The site on this 4'-phosphopantetheinyl transferase domain-containing protein from Agaricomycetes posed a mixed chemical problem. Flexible arginines and lysines shared the surface with tryptophans, tyrosines and a few aliphatic side chains, so a small helical binder had to accommodate both well-hydrated charges and nonpolar groups.

Target sequence: MGVLGIGIDLLHIPRFRAVLARRGPTKMVQRILTAKERDEYLTLREDAHRLRFLGVRWAVKEAAYKALYPSFRLTWKDLSFTREGASPKPILNLESPTPGNPHLKMHASVSHDGEYIIAQVLAEHLP

Starting minibinder, 77 residues: GRYEFTPEEKRLIERLLRKAEEREGLPGQDLRDAFEEAKEEGDPDEFREELEEFRDFYIPDDEELREEVEEVLEALQ

Structure prediction before any mutation:
Amino acid sequence: MGVLGIGIDLLHIPRFRAVLARRGPTKMVQRILTAKERDEYLTLREDAHRLRFLGVRWAVKEAAYKALYPSFRLTWKDLSFTREGASPKPILNLESPTPGNPHLKMHASVSHDGEYIIAQVLAEHLP
Amino acid sequence: GRYEFTPEEKRLIERLLRKAEEREGLPGQDLRDAFEEAKEEGDPDEFREELEEFRDFYIPDDEELREEVEEVLEALQ
Repeated sequence: MGVLGIGIDLLHIPRFRAVLARRGPTKMVQRILTAKERDEYLTLREDAHRLRFLGVRWAVKEAAYKALYPSFRLTWKDLSFTREGASPKPILNLESPTPGNPHLKMHASVSHDGEYIIAQVLAEHLP
Repeated sequence: GRYEFTPEEKRLIERLLRKAEEREGLPGQDLRDAFEEAKEEGDPDEFREELEEFRDFYIPDDEELREEVEEVLEALQ
């Protein structure tokens, strides 16, 4: 078994900010974040940190969707990008059981510079 | 009163939704949910807003899909 797929998503921060300003962040939070992610979001005090938090989860989840499509048709709530234990960075996990969940591993990398966030997800089937 | 989508509107919208779900995944699924809610509530206003958001922010590089959204928006006027 090996690589199931790779997905990439590029998010334009000013465009994403405009969506949040028009609709308010509450609807976006409810749409894309799991309960665990929402709890972390609410600890953030600055608007810039909240914007980045939402943008990162948007981009990572889209990249994850692309990595597994068409074999899996994920939803926003099927995915969580949270810190686990003492990990210095968030880990991408499936929230709902899917067949083969213990064998499915997703690897996420996120970067941002200037006006963009980029996320890449590699999905693999472990032995 | 309650808005009723015409058969022509439904045909155009379903065509768009299938492409949106195939090409854009998660945002496309959200758009379908908005359409189903608009049918149930009898009110197209939120669906129109979701279409505009989809066109303007989520598919900047997909000219064919943007044209499909415009066609639906024009039909809903």

All structures and outcomes here were computed predictions, judged at the interface, and none was measured. Each design was compared with the parent sequence, the best one up to that point, and its substitutions were carried forward only where stated.

## Design 1: E22I+L26Y

Binder E22 grazed target Y69, while L26, in helix 2, lay against target K61, E62, Y65, T75 and W76. Predicted binding was reduced by E22I+L26Y. No reliable pose emerged, so crowding by the larger tyrosine remained only a possible explanation.

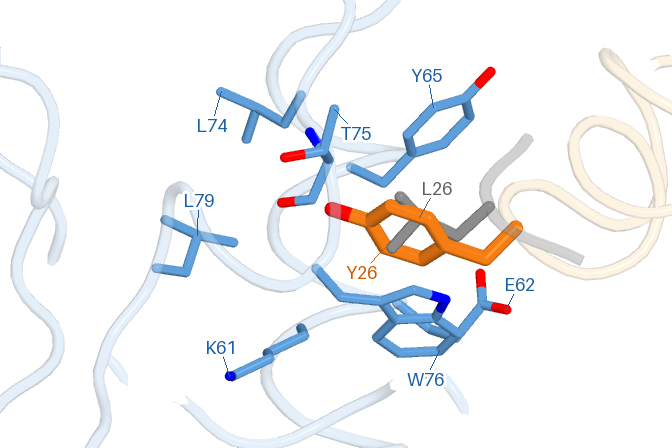
L26Y, with the old side chain gray, the new one orange, and target residues including K61, Y65 and W76 blue. In every panel, a dashed line is a polar contact in that particular model; the text counts only contacts that most of the models share.

## Design 2: E50K

E50K reversed the charge of a helix 3 glutamate that formed salt bridges with target R23 and R31. The predicted effect was negative. The binder could not be placed with confidence, but lysine had probably exchanged attraction to those arginines for repulsion.

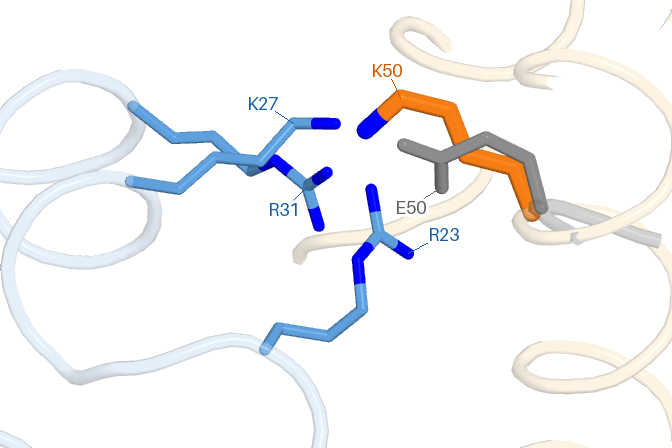
E50K laid onto the parent pose, beside target R23, K27 and R31.

## Design 3: D30G+E52Q

Binder D30 paired with target R31 and hydrogen-bonded to target W76, whereas E52 only brushed target R22. With D30G+E52Q, the design was predicted to bind more weakly, and its pose was uncertain. Losing the well-connected aspartate to glycine, a poor helix former, seemed the likelier cause.

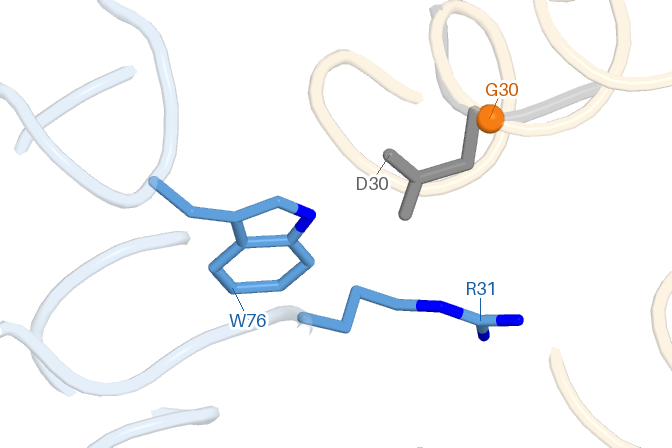
D30G laid onto the parent pose, near target R31 and W76.

## Design 4: G25E+E49H

G25E+E49H altered two peripheral binder residues: G25, in a loop near target Y65, and E49, at the edge of target R22 and R23. Predicted binding was reduced, with no dependable pose. Such faint contacts did not explain the result, although the loop may have needed glycine's backbone freedom.

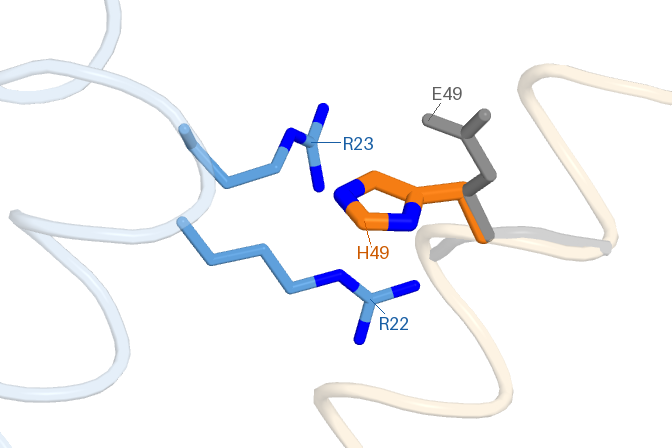
E49H superimposed on the parent pose, with target R22 and R23.

## Design 5: L26Y+E52Q

L26Y+E52Q replaced the leucine lying among target K61, Y65 and W76, together with the glutamate that skimmed target R22. The predicted effect was negative and the binding geometry unresolved. Two setbacks with tyrosine suggested a poor fit at position 26, though neither isolated it.

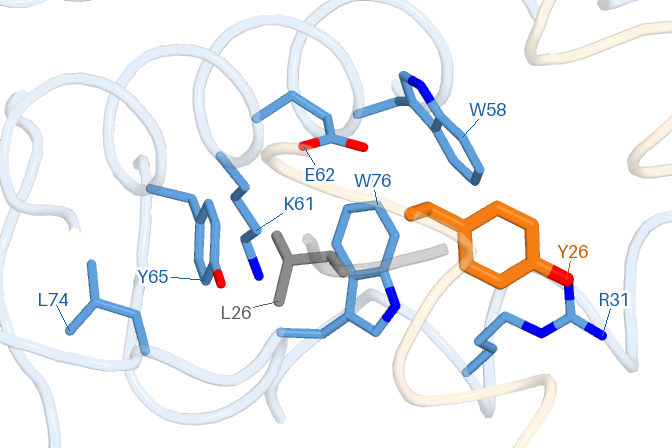
L26Y laid onto the parent pose, among target W58, K61, E62, Y65 and W76.

## Design 6: G25P+E46L+E49L

Binder E46 formed salt bridges with target R23 and K27; G25 lightly touched target Y65, and E49 target R22 and R23. After G25P+E46L+E49L, predicted binding was reduced. No trustworthy pose was found, and either the loss of two acids or a stiffened loop could have been responsible.

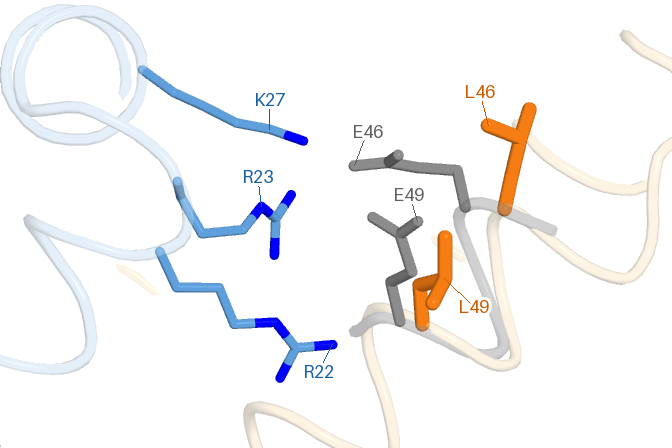
E46L and E49L superimposed on the parent pose, facing target R22, R23 and K27.

## Design 7: P27A

P27A replaced a helix 2 proline resting on target W58, E62 and W76. Predicted binding was improved, and this became the parent sequence. Alanine kept the contact with target W58 and gained a backbone hydrogen bond to target E62, plausibly because it has the amide hydrogen that proline lacks.

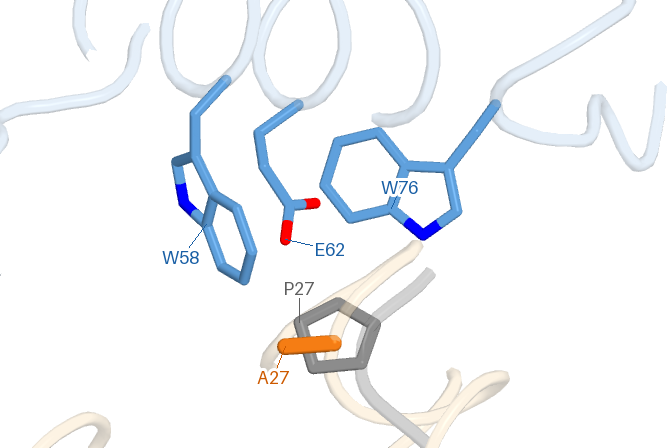
P27A beside target W58, E62 and W76.

## Design 8: E24A+D33L

E24A+D33L removed two binder acids: E24, which scarcely reached target E62, and D33, which had no consistent partner. The design was predicted to bind more tightly, and both substitutions were kept. Neither made a new contact, leaving the gain unexplained; less repulsion from target E62 or steadier helices were possibilities.

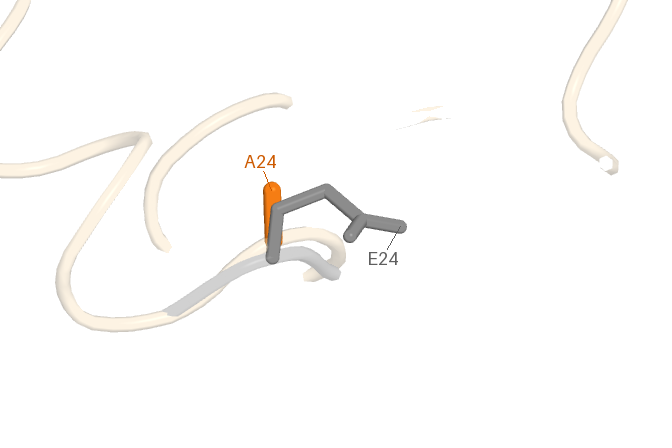
E24A, with no target residue close enough to be drawn.

## Design 9: E21A+Y58I

Binder E21 made glancing contact with target Y65, Y69 and R73, and Y58 lay against target V19 and W58. The predicted effect of E21A+Y58I was negative. Binder A21 gained a backbone hydrogen bond to target Y65, but I58 only grazed target V19, and E53 lost its salt bridge to target R31. Isoleucine probably lacked the ring's reach.

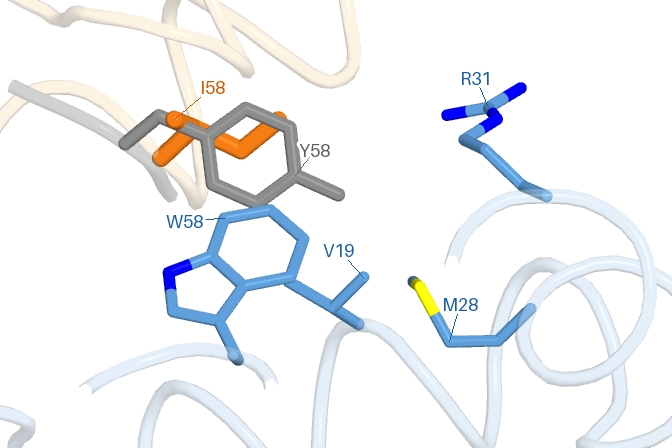
Y58I among target V19, M28, R31 and W58.

## Design 10: F57V

F57V shrank a helix 3 side chain that covered target R15, A18, V19 and R22. Predicted binding was sharply reduced. Valine barely reached target V19 and R22, and contacts elsewhere disappeared, including the salt bridge from binder E46 to target R23. It apparently surrendered the ring's packing without offering another interaction in exchange.

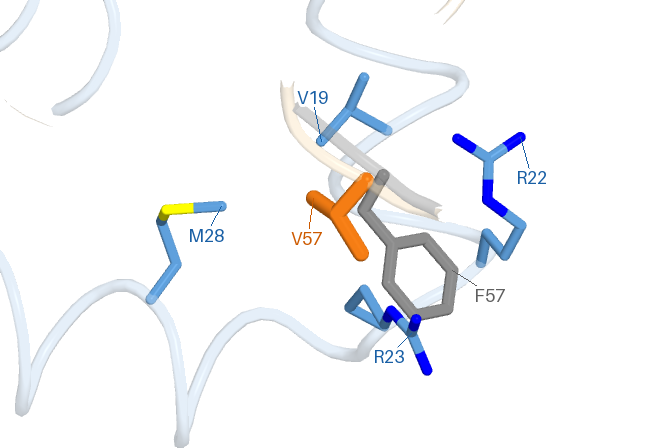
F57V, with the parent laid onto the new pose, near target V19, R22, R23 and M28.

## Design 11: R18E+E21A

Binder R18 had no stable contact, and E21 lay at the fringe of target Y65, Y69 and R73. With R18E+E21A, predicted binding was essentially unchanged, so the parent sequence stood. Binder E18 brushed target Y69 and R73, and the A21 backbone bonded to target Y65, perhaps offsetting a lost salt bridge between binder E52 and target R22. This tolerance of E21A pointed toward Y58I as the liability in design 9.

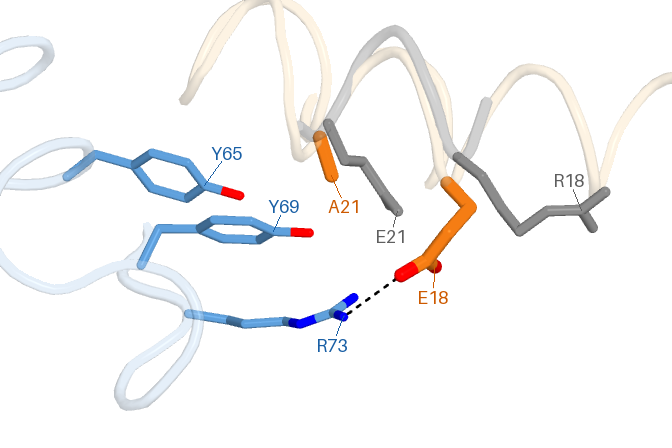
R18E and E21A near target Y65, Y69 and R73.

## Design 12: D56Q+Y58R

D56Q+Y58R changed an aspartate without a regular partner and the tyrosine resting on target V19 and W58. The design was predicted to bind more weakly. Binder Q56 made only marginal contacts. R58 still lay against target W58 and paired with target D9, but it also approached target K66, whose like charge may have outweighed the new salt bridge.

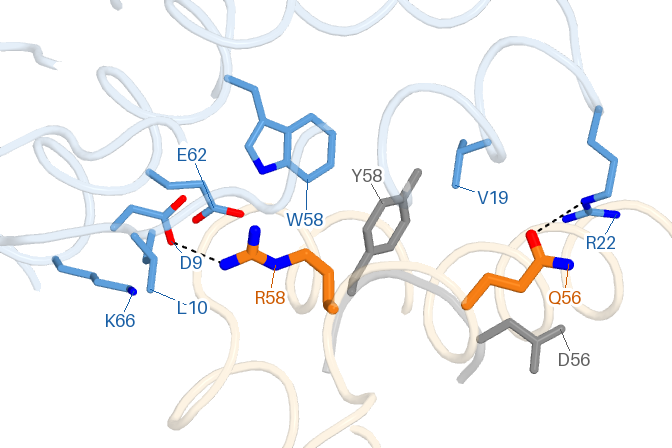
D56Q and Y58R with target D9, V19, R22, W58 and K66.

## Design 13: E22R+L26P+F57D

Binder E22 rested on target Y69; L26 lay among target K61, E62, Y65, T75 and W76; and F57 covered target R15, A18, V19 and R22. The predicted effect of E22R+L26P+F57D was positive, and all three entered the parent sequence.

Binder R22 stayed against target Y69, while P26 kept the leucine's packing partners except target K61. Binder D57 touched target V19 and formed salt bridges with target R22 and R23, plausibly supplying the compensation that valine could not. Binder positions 26 and 27 lost their backbone hydrogen bonds to target E62, but A27 now met target W76, and both E21 and Q29 hydrogen-bonded to target Y65. This design alone could not apportion the credit.

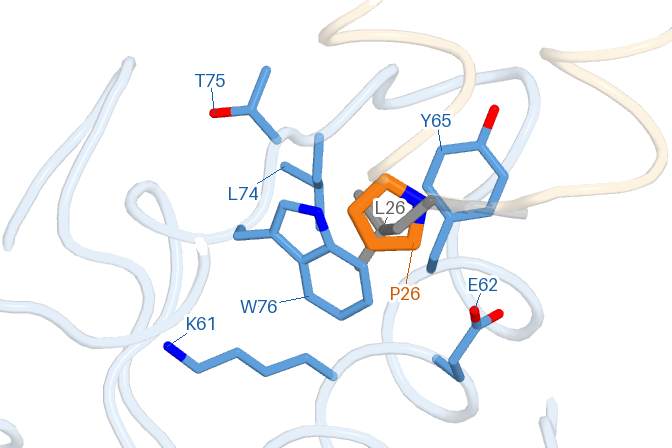
L26P among target K61, E62, Y65, T75 and W76.

## Design 14: A24Y+E52L+Y58F

Binder Y58 now nestled among target M28, R31, W58 and W76, while A24 grazed target E62 and E52 target R23. A24Y+E52L+Y58F greatly reduced predicted binding. Binder F58 kept the same neighbors, Y24 remained peripheral and L52 had no steady contact, but Q29 lost its hold on target Y65 and binder R32 approached target R73. The contacts did not reveal which substitution caused this shift.

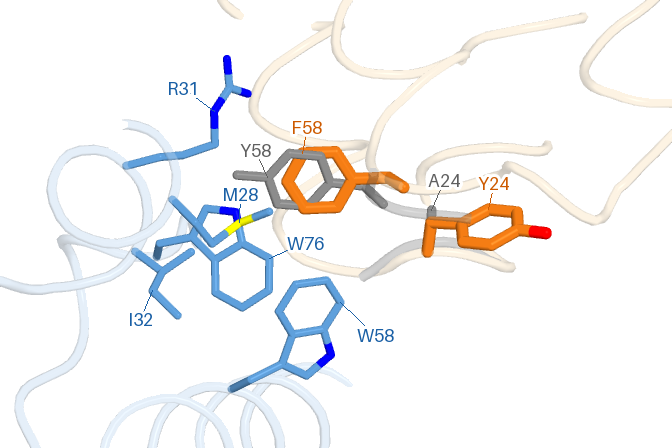
A24Y and Y58F, with target M28, R31, W58 and W76.

## Design 15: P26M+A27W+E50D

Binder P26 lay against target E62, Y65, T75 and W76, A27 touched target W76, and E50 paired with target R31. With P26M+A27W+E50D, the predicted effect was negative. Methionine extended to target L74 and L79, and tryptophan to target R31 and W58, but aspartate lost the salt bridge. The shorter acid probably could not span the gap, and the added bulk may have carried its own cost.

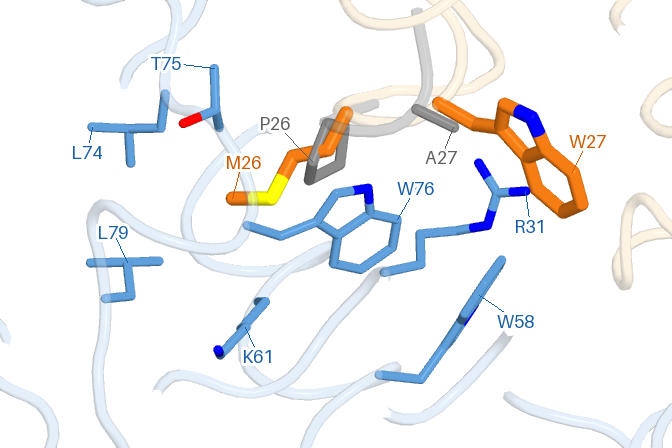
P26M and A27W among target R31, W58, L74, W76 and L79.

## Design 16: P26M+Y58V+D61K

P26M+Y58V+D61K replaced the proline beside target Y65 and W76, the tyrosine against target M28, R31, W58 and W76, and a loop aspartate paired with target R15. The design was predicted to bind far more weakly. Although binder M26 packed broadly, V58 made only a backbone hydrogen bond to target R15, and K61 found no steady partner. Losing both aromatic packing and an ion pair was a likely cause.

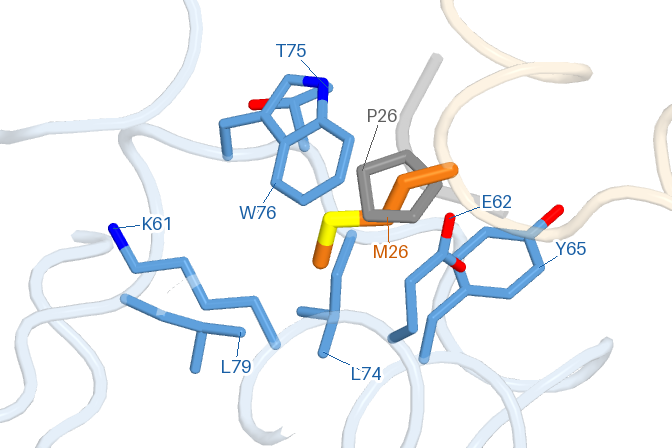
P26M beside target K61, E62, Y65, L74 and W76.

## Design 17: E21K+D57E

Binder E21 paired with target R73 and hydrogen-bonded to target Y65, while D57 touched target V19 and bridged target R22 and R23. The predicted effect of E21K+D57E was strongly negative. Without a credible pose, the reasons were conjectural: lysine may have repelled target R73, and glutamate may have been too long for the aspartate's position.

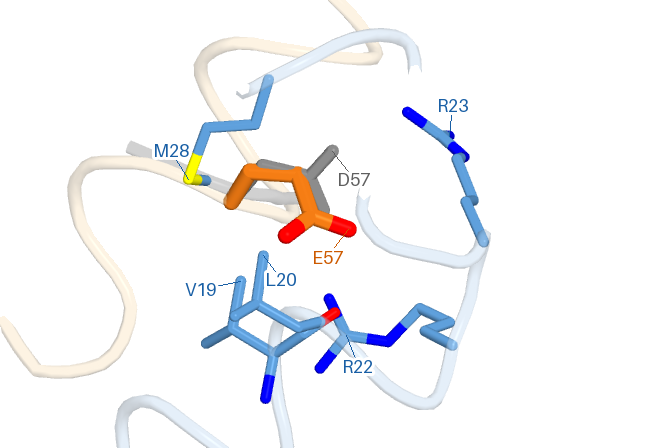
D57E laid onto the parent pose, near target V19, R22 and R23.

## Design 18: A24N+E52D+D57N

A24N+E52D+D57N changed two residues that only brushed target E62 and R23, respectively, and neutralized the aspartate paired with target R22 and R23. Predicted binding was greatly reduced, and the binder's placement was uncertain. Asparagine resembles aspartate in size but cannot form salt bridges, which made D57N the leading, though unproven, suspect.

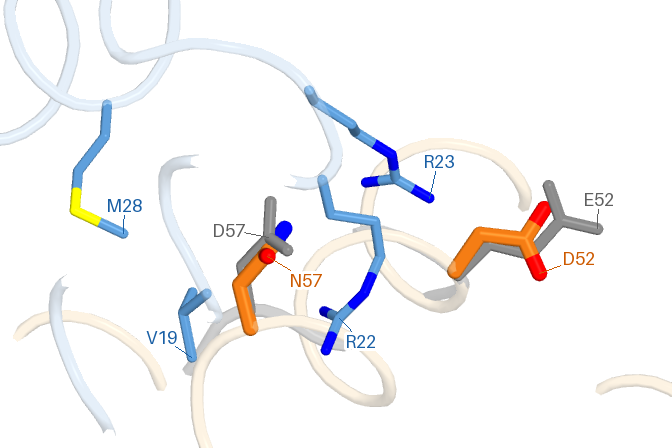
E52D and D57N superimposed on the parent pose, with target V19, R22, R23 and M28.

## Design 19: P26L

P26L restored the original leucine where proline lay against target E62, Y65, T75 and W76. The design was predicted to bind much more weakly. Leucine added contacts with target K61 and L74 and a backbone hydrogen bond to target E62, yet binder A27 parted from target W76 and Q29 from target Y65. This single substitution showed that proline mattered in this background, perhaps by setting the start of helix 2 so that its neighbors could engage.

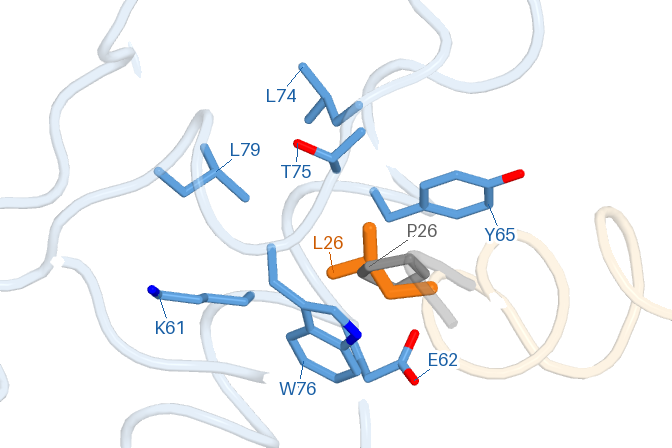
P26L among target K61, E62, Y65, L74 and W76.

## What the predictions favored

Design 13 was the best overall. It carried E22R+E24A+L26P+P27A+D33L+F57D, had a confidently modelled interface, and was predicted to bind far more tightly than the starting minibinder.

Final sequence: GRYEFTPEEKRLIERLLRKAERRAGPAGQDLRLAFEEAKEEGDPDEFREELEEFRDDYIPDDEELREEVEEVLEALQ

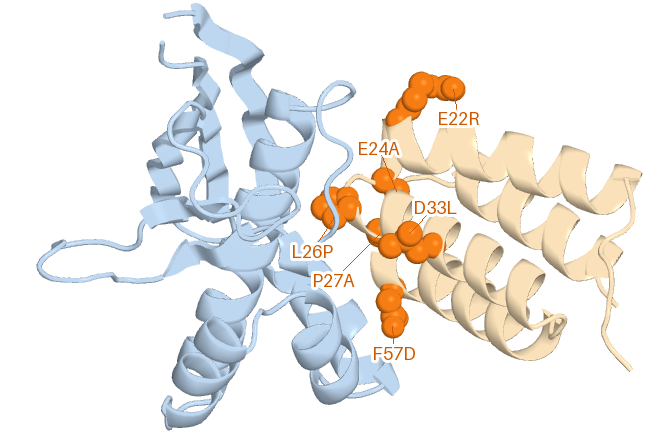
The final complex, with the target pale blue, the binder pale orange, and side chains that differ from the start as orange spheres.

Against the target's aromatic residues, the predictions favored a compact start to helix 2: proline at 26 and alanine at 27 on target W76, with binder Q29 hydrogen-bonded to target Y65. Single substitutions supported both the proline and the alanine. Tyrosine at 58 covered target M28, R31, W58 and W76, and every replacement fared worse, though always alongside other substitutions.

Against the basic residues, the predictions favored carboxylates of suitable reach. Binder E21 met target R73; D30, E50 and E53 converged on target R31; D56 and D57 engaged target R22 and R23; and D61 paired with target R15. They disfavored designs that reversed, neutralized or resized the paired acids tested, put bulky residues at 26 or 27 in the final background, or left position 57 with neither a large ring nor a short acid.